# Fitting a nanobody to a bacterial thioredoxin

How does a binder grip a surface where greasy side chains lie among charged ones? Covering the first is generally favorable, but stripping water from the second is costly unless polar partners take its place. That is the problem posed by this site on the thiol reductase thioredoxin of Paenibacillus.

Target: MKKLSSASEFEREIQGDQTAVVKFYADWCPDCKRLDQHFGQIISEYPTFNFYDVNVEELVDVAEGQDVRGIPSLLVFRNGQKVAHLHSANLKTPQQARDFLNTL

Starting nanobody: QVQLQESGGGLVQPGGSLRLSCAASGSNDRILAMGWYRQAPGKQREQVATIYLNGTTTYADSVKGRFTISRDNAKNTVYLQMNSLKPEDTAVYYCNAYVLTPGGRLERSWGQGTQVTVSS

Predicted complex (target, then binder):
């Protein structure tokens, strides 16, 4: 999983035809930390997806521009287009992440 | 809930200057961005300037080179320095903030607005 450190890097990494899954988080967020305990295993289950992190406090303009309204959130891109968005209200357990990713 | 208090609006002649202030208070929310929108009579509210937590700024094309947004982190206050004012800058100017709540929600808060009038 790669942490994106600039808006330019974000824009570049979402342009490919491979599915890009971007997790939006903050360092202090308890729900984000709980998800992180399981996310390494989740990543291994989807080897054809590219996984990225965005810290919402670092890349505020990206979070705002993508309509991120809670953390953690999973946003999915193909060819520069957002094709799916899992809001934080529906991302409380690792199984909710798997269920979402299985729809892609 | 973050509270936003604007000040500094008023009447000014074309070519003049004003400085708007917006103080944020009353919340444990993390302020990720603050900025200014404006709404003229009969028009939609439009973005004017934003300053982000990382120091990045954005401006509407119509104000670039004339307006400058800045921040005083010690006071949780942002400023809009408005130079070379034109009659078309006449509007109600609204402060806004993009905040991250302790519960992990990302929300936008608005001030009540301050009138700027540019007229002979």
């Amino acid at each position: 999983m790669k942490k994106l450190s600039s808006a330019s890097e974000f824009e570049r990494e979402i342009q490919g035809d491979q599915t890009a899954v971007v997790k939006f988080y903050a360092d202090w967020c308890p729900d984000c930390k709980r998800l992180d305990q399981h996310f390494g295993q989740i990543i291994s289950e989807y080897p054809t997806f590219n996984f990225y992190d965005v810290n919402v406090e670092e890349l505020v303009d990206v979070a705002e521009g993508q309509d991120v309204r809670g953390i953690p959130s999973l946003l999915v891109f193909r060819n520069g287009q957002k094709v799916a968005h899992l809001h934080s209200a529906n991302l409380k357990t690792p199984q909710q992440a798997r269920d979402f990713l299985n729809t892609l | 809930q973050v509270q936003l208090q604007e000040s500094g609006g008023g009447l000014v002649q074309p070519g003049g200057s004003l400085r708007l202030s917006c103080a944020a208070s009353g919340s444990n929310d993390r302020i990720l961005a603050m900025g200014w929108y404006r709404q003229a009579p009969g028009k939609q509210r439009e973005q004017v300037a934003t300053i982000y937590l990382n120091g990045t700024t954005t401006y509407a094309d119509s104000v670039k080179g004339r307006f400058t947004i800045s921040r005083d982190n010690a006071k949780n206050t942002v400023y809009l320095q408005m130079n070379s004012l034109k009659p078309e800058d006449t509007a109600v100017y609204y402060c806004n903030a993009y905040v991250l709540t302790p519960g992990g929600r990302l929300e936008r808060s608005w001030g009540q607005g301050t009138q700027v009038t540019v007229s002979s």

Every structure here is computed, and every effect on binding reflects how a model rates the interface, with nothing measured. Numbering runs sequentially along each chain, without an antibody scheme.

The site joins a target helix bearing Val60, Asp61 and Glu64 to loops bearing Trp28, Glu57, Arg69 and Ile71. Each candidate alters the current lead, initially the starting nanobody, and is judged against it. Changed residues always belong to the binder.

## Arg30Ser and Gly104Val

What happens when arginine shrinks and glycine gains a branch?

Prediction: The candidate is far inferior by the score and is dropped. Arg30 forms a salt bridge with target Glu57, and Gly104 a backbone hydrogen bond with target Ile71, but the variant has no reliable placement. Lost charge or branching beside that backbone could be responsible.

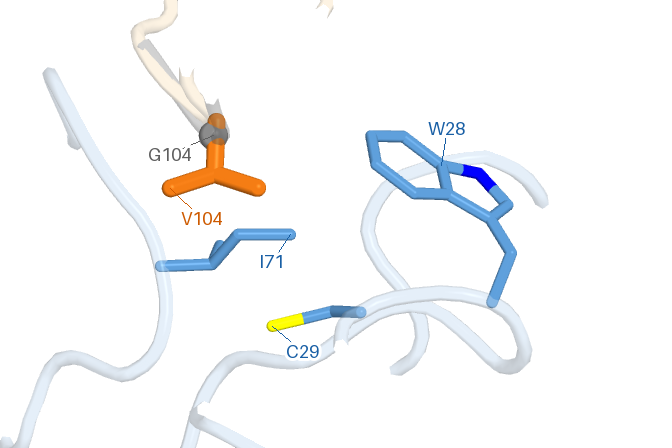
Gly104Val near target Trp28, Cys29 and Ile71, with the old residue gray, the new orange and the target blue. Throughout, dashed lines are the polar contacts of just the one model drawn; the text follows the consensus of the predictions, so the two can differ.

## Thr58Ala and Gly104Met

How does a long, flexible side chain suit position 104?

Prediction: Superior by the score, this becomes the current lead. Met104 keeps the backbone bond and adds packing against target Trp28, Cys29 and Ile71. That nonpolar contact may help, though Ala58, which like threonine makes no lasting contact, could also contribute.

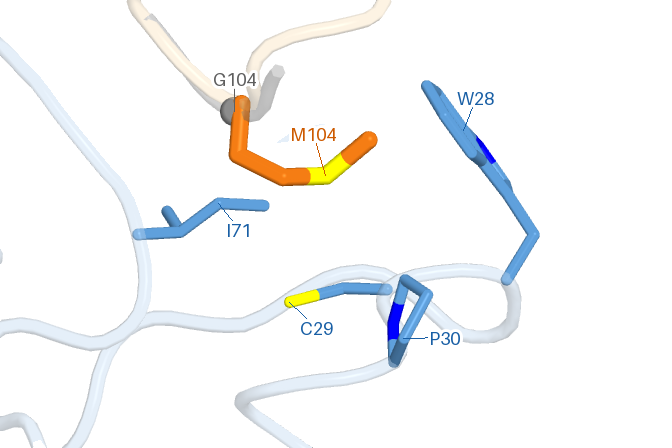
Gly104Met beside target Trp28, Cys29, Pro30 and Ile71.

## Tyr98His and Leu106Tyr

Can CDR3 trade one tyrosine for another elsewhere?

Prediction: The pair is far inferior by the score and is discarded. In the lead, Tyr98 rests on target Val60 and Glu64 and hydrogen-bonds to the Val68 backbone. Leu106 lies against target Val68 and Arg69, bonding backbone to backbone with the latter. The variant's placement is uncertain; perhaps a rigid ring crowds position 106.

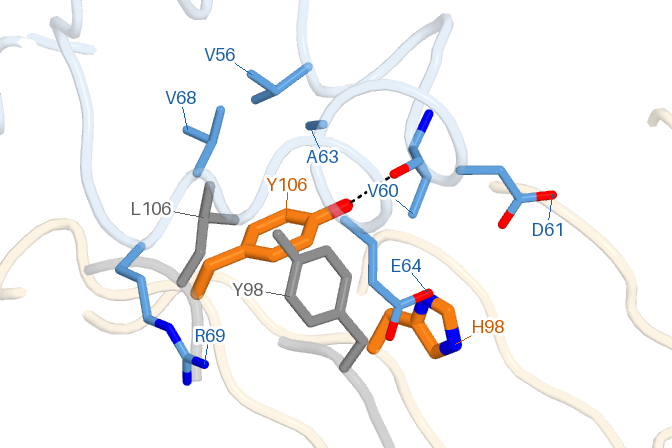
Leu106Tyr and Tyr98His near target Val60, Glu64, Val68 and Arg69.

## Leu32Phe, Thr101Val and Arg105Trp

What comes of making three positions more hydrophobic?

Prediction: By the score the result is far inferior, so the lead stays. Leu32 nestles against target Glu57 and Val60, whereas Thr101 only grazes target Trp28, and Arg105 target Arg69 and Gly70. No dependable complex emerges, and the closer contact makes position 32 the first suspect.

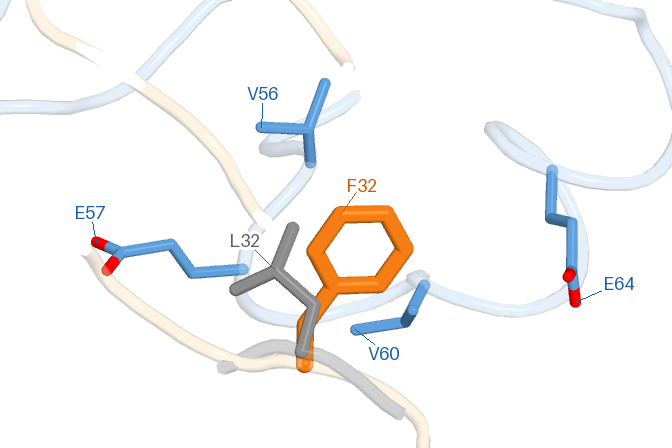
Leu32Phe, overlaid on the earlier design's pose, near target Val56, Glu57, Val60 and Glu64.

## Leu32Phe and Thr56Tyr

How does phenylalanine fare with a different companion?

Prediction: It is far inferior by the score and is set aside. The model cannot settle on a binding position. Thr56 has no stable target contact to lose, so suspicion grows that Phe32 fits poorly against target Glu57 and Val60.

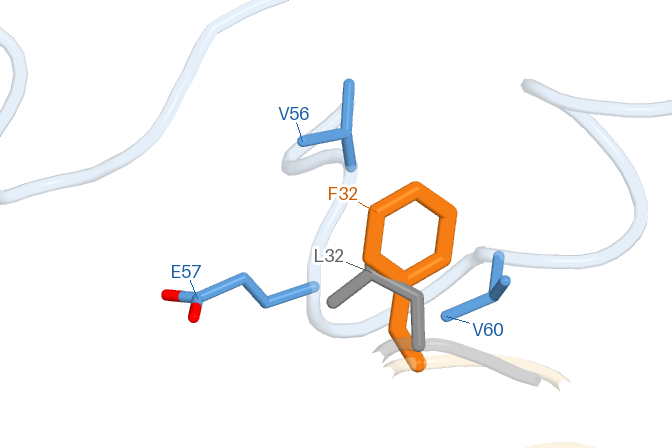
Leu32Phe, superposed on the earlier design's pose, beside target Val56, Glu57 and Val60.

## Leu32Tyr and Leu100Val

What if one leucine becomes a phenol and another shortens?

Prediction: Far inferior by the score, this candidate is rejected. Leu100 normally covers target Trp28 and Ile71, but the variant has no trustworthy pose to inspect. A ring at position 32 is again the shared feature.

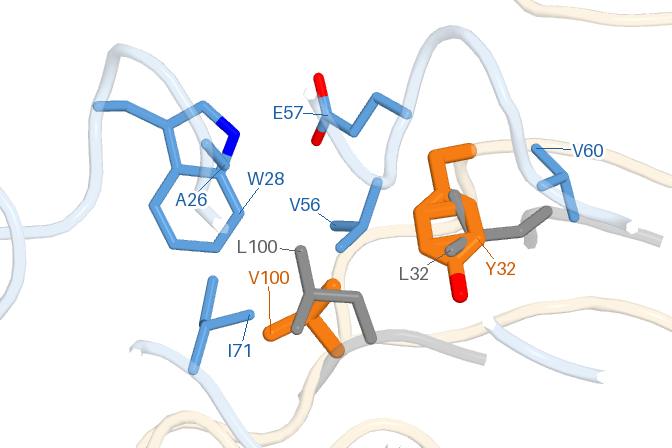
Leu32Tyr and Leu100Val near target Trp28, Glu57, Val60 and Ile71.

## Leu100Val and Leu106Met

What does Val100 do alongside a methionine?

Prediction: The candidate is about level by the score and is not adopted. Val100 keeps target Trp28 but loses Ile71. Met106 preserves the backbone bond to target Arg69 and trades Val68 for Val56 and Gly70, while binder Tyr52 gains a hydrogen bond to target Asp61. Val100 is tolerated here, pointing to Tyr32 in the previous candidate.

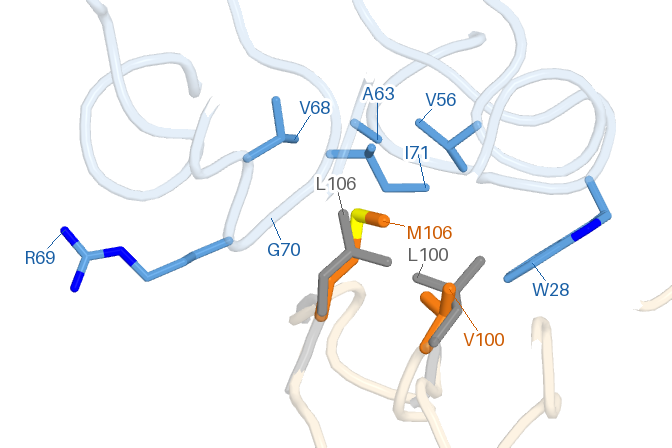
Leu106Met and Leu100Val among target Trp28, Val56, Arg69, Gly70 and Ile71.

## Ala33Ser and Arg105Glu

What follows from an added hydroxyl and a reversed charge?

Prediction: The pair is superior by the score and takes the lead. Ala33 only brushes target Val60, whereas Ser33 hydrogen-bonds to target Glu64, and binder Tyr98 now reaches target Ala63. Glu105 remains marginal, though its charge may suit nearby target Arg69. Either change could matter.

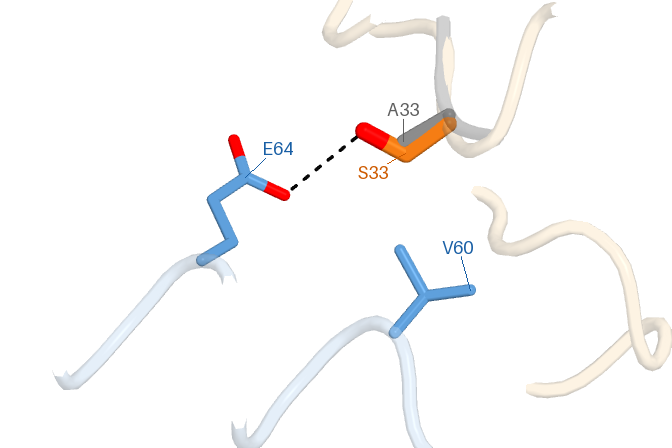
Ala33Ser beside target Val60 and Glu64.

## Tyr52Ile and Thr101Asp

Can an aliphatic residue replace tyrosine while CDR3 gains an acid?

Prediction: This is far inferior by the score and goes no further. Ile52 keeps target Val60 but loses Asp61, and Asp101 still only skims target Trp28. Binder Leu53 leaves target Glu57, while binder Arg30 picks up Trp28. Position 52 may need a polar group facing the acidic helix, although the added charge could also hurt.

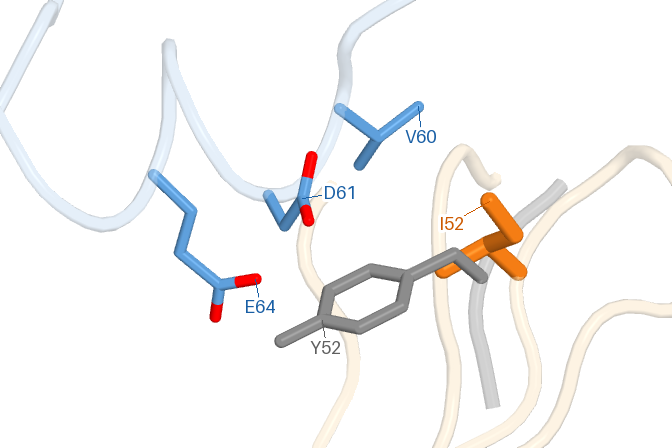
Tyr52Ile near target Val60, Asp61 and Glu64.

## Tyr52His and Tyr98Asp

What if both tyrosines on the helix become smaller polar residues?

Prediction: Roughly even by the score, they leave the lead unchanged. His52 leaves target Val60 but hydrogen-bonds to Asp61. Asp98 retains target Val60, loses its bonds to the Ala63 and Val68 backbone, and approaches the like-charged Asp61. Binder Ser33, Leu53 and Leu100 also lose contacts. The contacts do not explain why this costs so little.

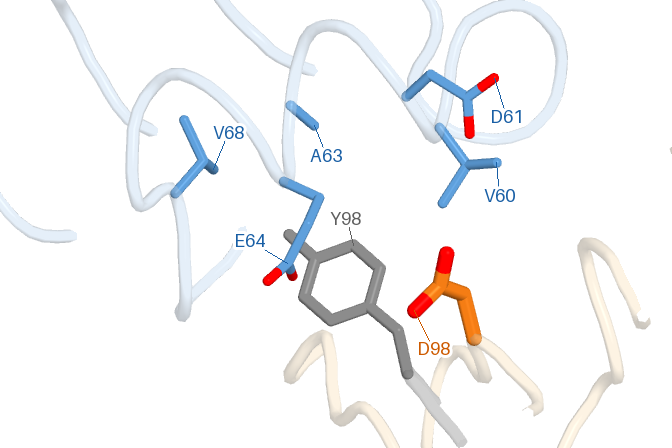
Tyr98Asp near target Val60, Asp61, Ala63, Glu64 and Val68.

## Met104Phe and Arg108Asp

How do a ring and a charge reversal combine?

Prediction: They are comparable to the lead by the score and are not kept. Phe104 holds methionine's contacts and adds target Pro30. Asp108 exchanges the salt bridge with target Glu64 for one with Arg69, while lying near Glu64's like charge. Gains and losses may cancel.

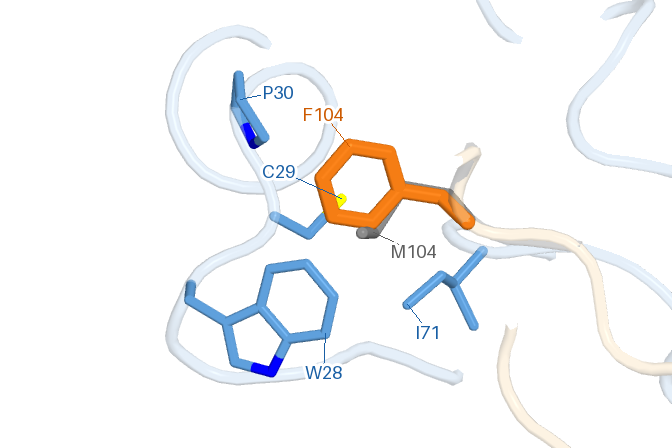
Met104Phe against target Trp28, Cys29, Pro30 and Ile71.

## Val99Ala and Thr101Ser

Does trimming two peripheral side chains matter?

Prediction: The trimmed candidate is superior by the score and becomes the current lead. Position 99 still makes no lasting contact, and 101 still grazes target Trp28. Contacts offer no explanation; removing branches might let CDR3 settle more easily.

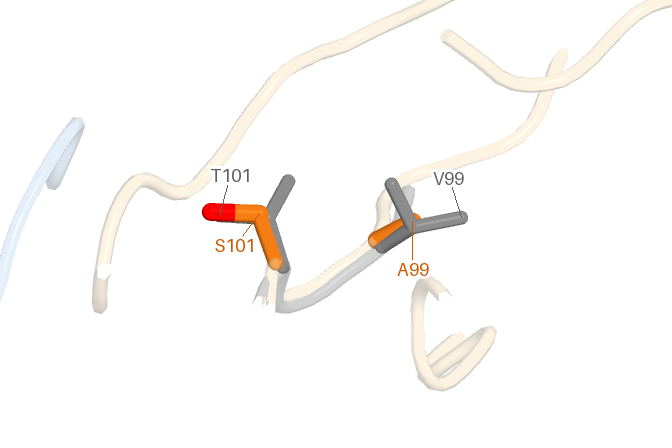
Thr101Ser and Val99Ala, with no target residue close enough to draw.

## Arg30Tyr and Tyr98His

What do tyrosine and histidine make of the target's glutamates?

Prediction: By the score this is inferior, and the lead stands. Tyr30 touches target Glu57 but cannot form a salt bridge. His98 keeps target Val60 and Glu64 without tyrosine's bonds to the backbone. Binder Ser33 loses its bond to Glu64, while binder Tyr52 gains one to target Asp61. Since Asp98 was tolerated, the lost salt bridge seems the likelier cause.

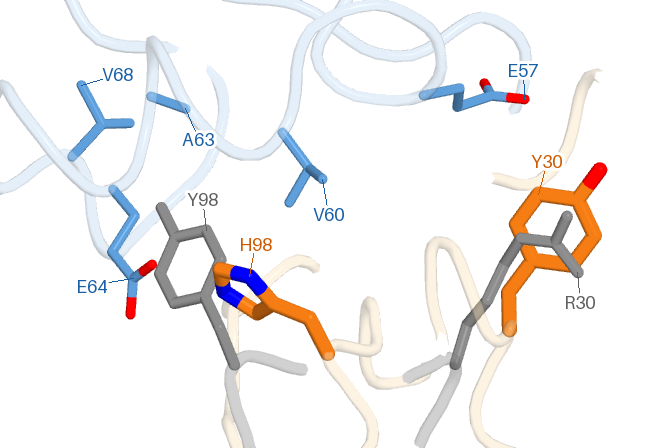
Tyr98His and Arg30Tyr near target Glu57, Val60, Glu64 and Val68.

## Tyr98Val, Met104Gly and Glu107Tyr

What happens when two contact residues shrink and an outlying acid turns aromatic?

Prediction: The trio is superior by the score and is carried forward. Val98 touches only target Val60, Gly104 keeps just its backbone bond to target Ile71, and position 107 stays uninvolved. Binder Tyr52 gains a hydrogen bond to target Asp61, but binder Ser33 loses its bond to Glu64. Contacts hardly explain the gain, though the larger side chains at 98 and 104 appear dispensable here.

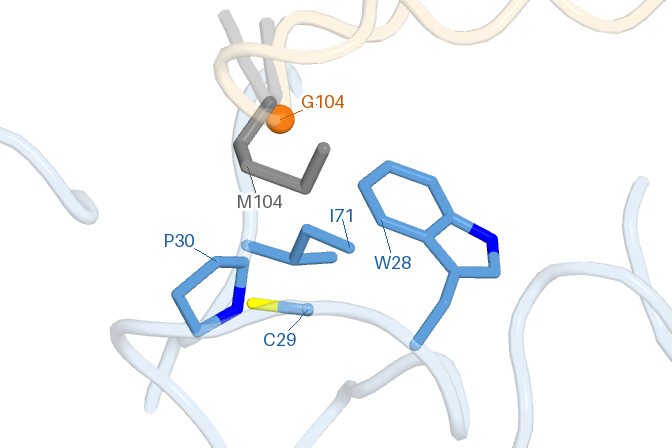
Met104Gly near target Trp28, Cys29, Pro30 and Ile71.

## Leu32Val and Ser33Asp

How does CDR1 take a shorter branch and an acid?

Prediction: The outcome is far inferior by the score, and both are discarded. Val32 keeps target Glu57 and Val60 but loses leucine's contact with Val56. Where Ser33 merely brushes Val60, Asp33 sits near target Asp61. Looser packing and repulsion are both plausible causes.

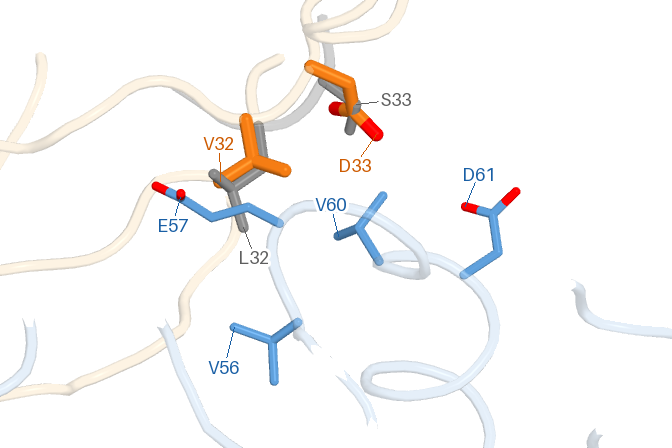
Leu32Val and Ser33Asp near target Val56, Glu57, Val60 and Asp61.

## Pro102Ala and Arg108His

Can alanine and histidine stand in for proline and arginine?

Prediction: They are inferior by the score and are not retained. His108 touches and hydrogen-bonds to target Glu64, probably a weaker substitute for arginine's salt bridge, and binder Leu32 loses target Val56. Ala102 grazes target Trp28 as proline does, but may loosen the loop.

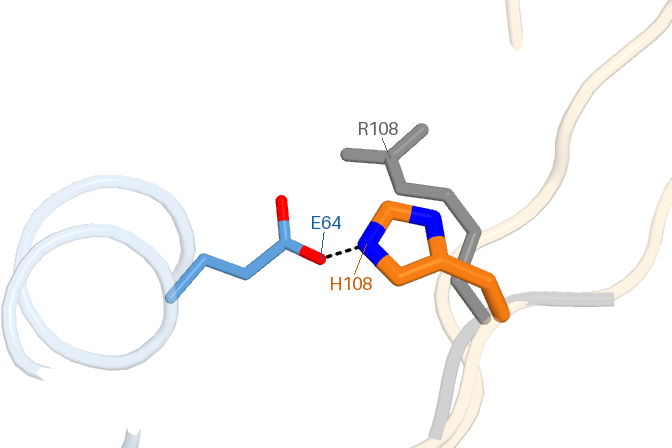
Arg108His beside target Glu64.

## What the predictions favor

The best design is the lead reached with Tyr98Val, Met104Gly and Glu107Tyr. It also carries Ala33Ser, Thr58Ala, Val99Ala, Thr101Ser and Arg105Glu. It is far superior to the start by the score, with a confidently modelled interface.

Final nanobody: QVQLQESGGGLVQPGGSLRLSCAASGSNDRILSMGWYRQAPGKQREQVATIYLNGTTAYADSVKGRFTISRDNAKNTVYLQMNSLKPEDTAVYYCNAVALSPGGELYRSWGQGTQVTVSS

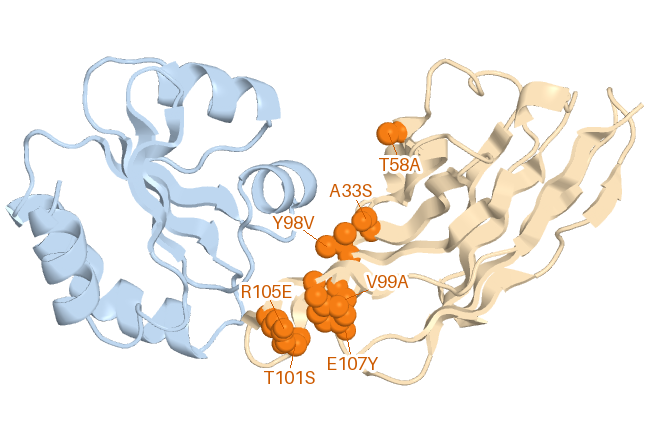
The whole final complex, target pale blue and binder pale orange, with side chains that differ from the start as orange spheres.

So what does this target want? The predictions favor partners for its acids: binder Arg30 for Glu57, Arg108 for Glu64, and a polar ring at 52 for Asp61. They favor moderate aliphatic side chains elsewhere: Leu32 on target Val56 and Val60, Val98 on Val60, and Leu100 on Trp28 and Ile71. Binder positions 104 and 106 supply backbone bonds to target Ile71 and Arg69, with glycine, methionine or phenylalanine accommodated at 104, and leucine or methionine at 106.

Because changes come in groups, the warnings are inferences. The clearest is against rings at position 32. The predictions also discourage shortening Leu32, placing an acid at 33, putting isoleucine at 52, valine at 104 or tyrosine at 106, and giving up a salt bridge without gaining another.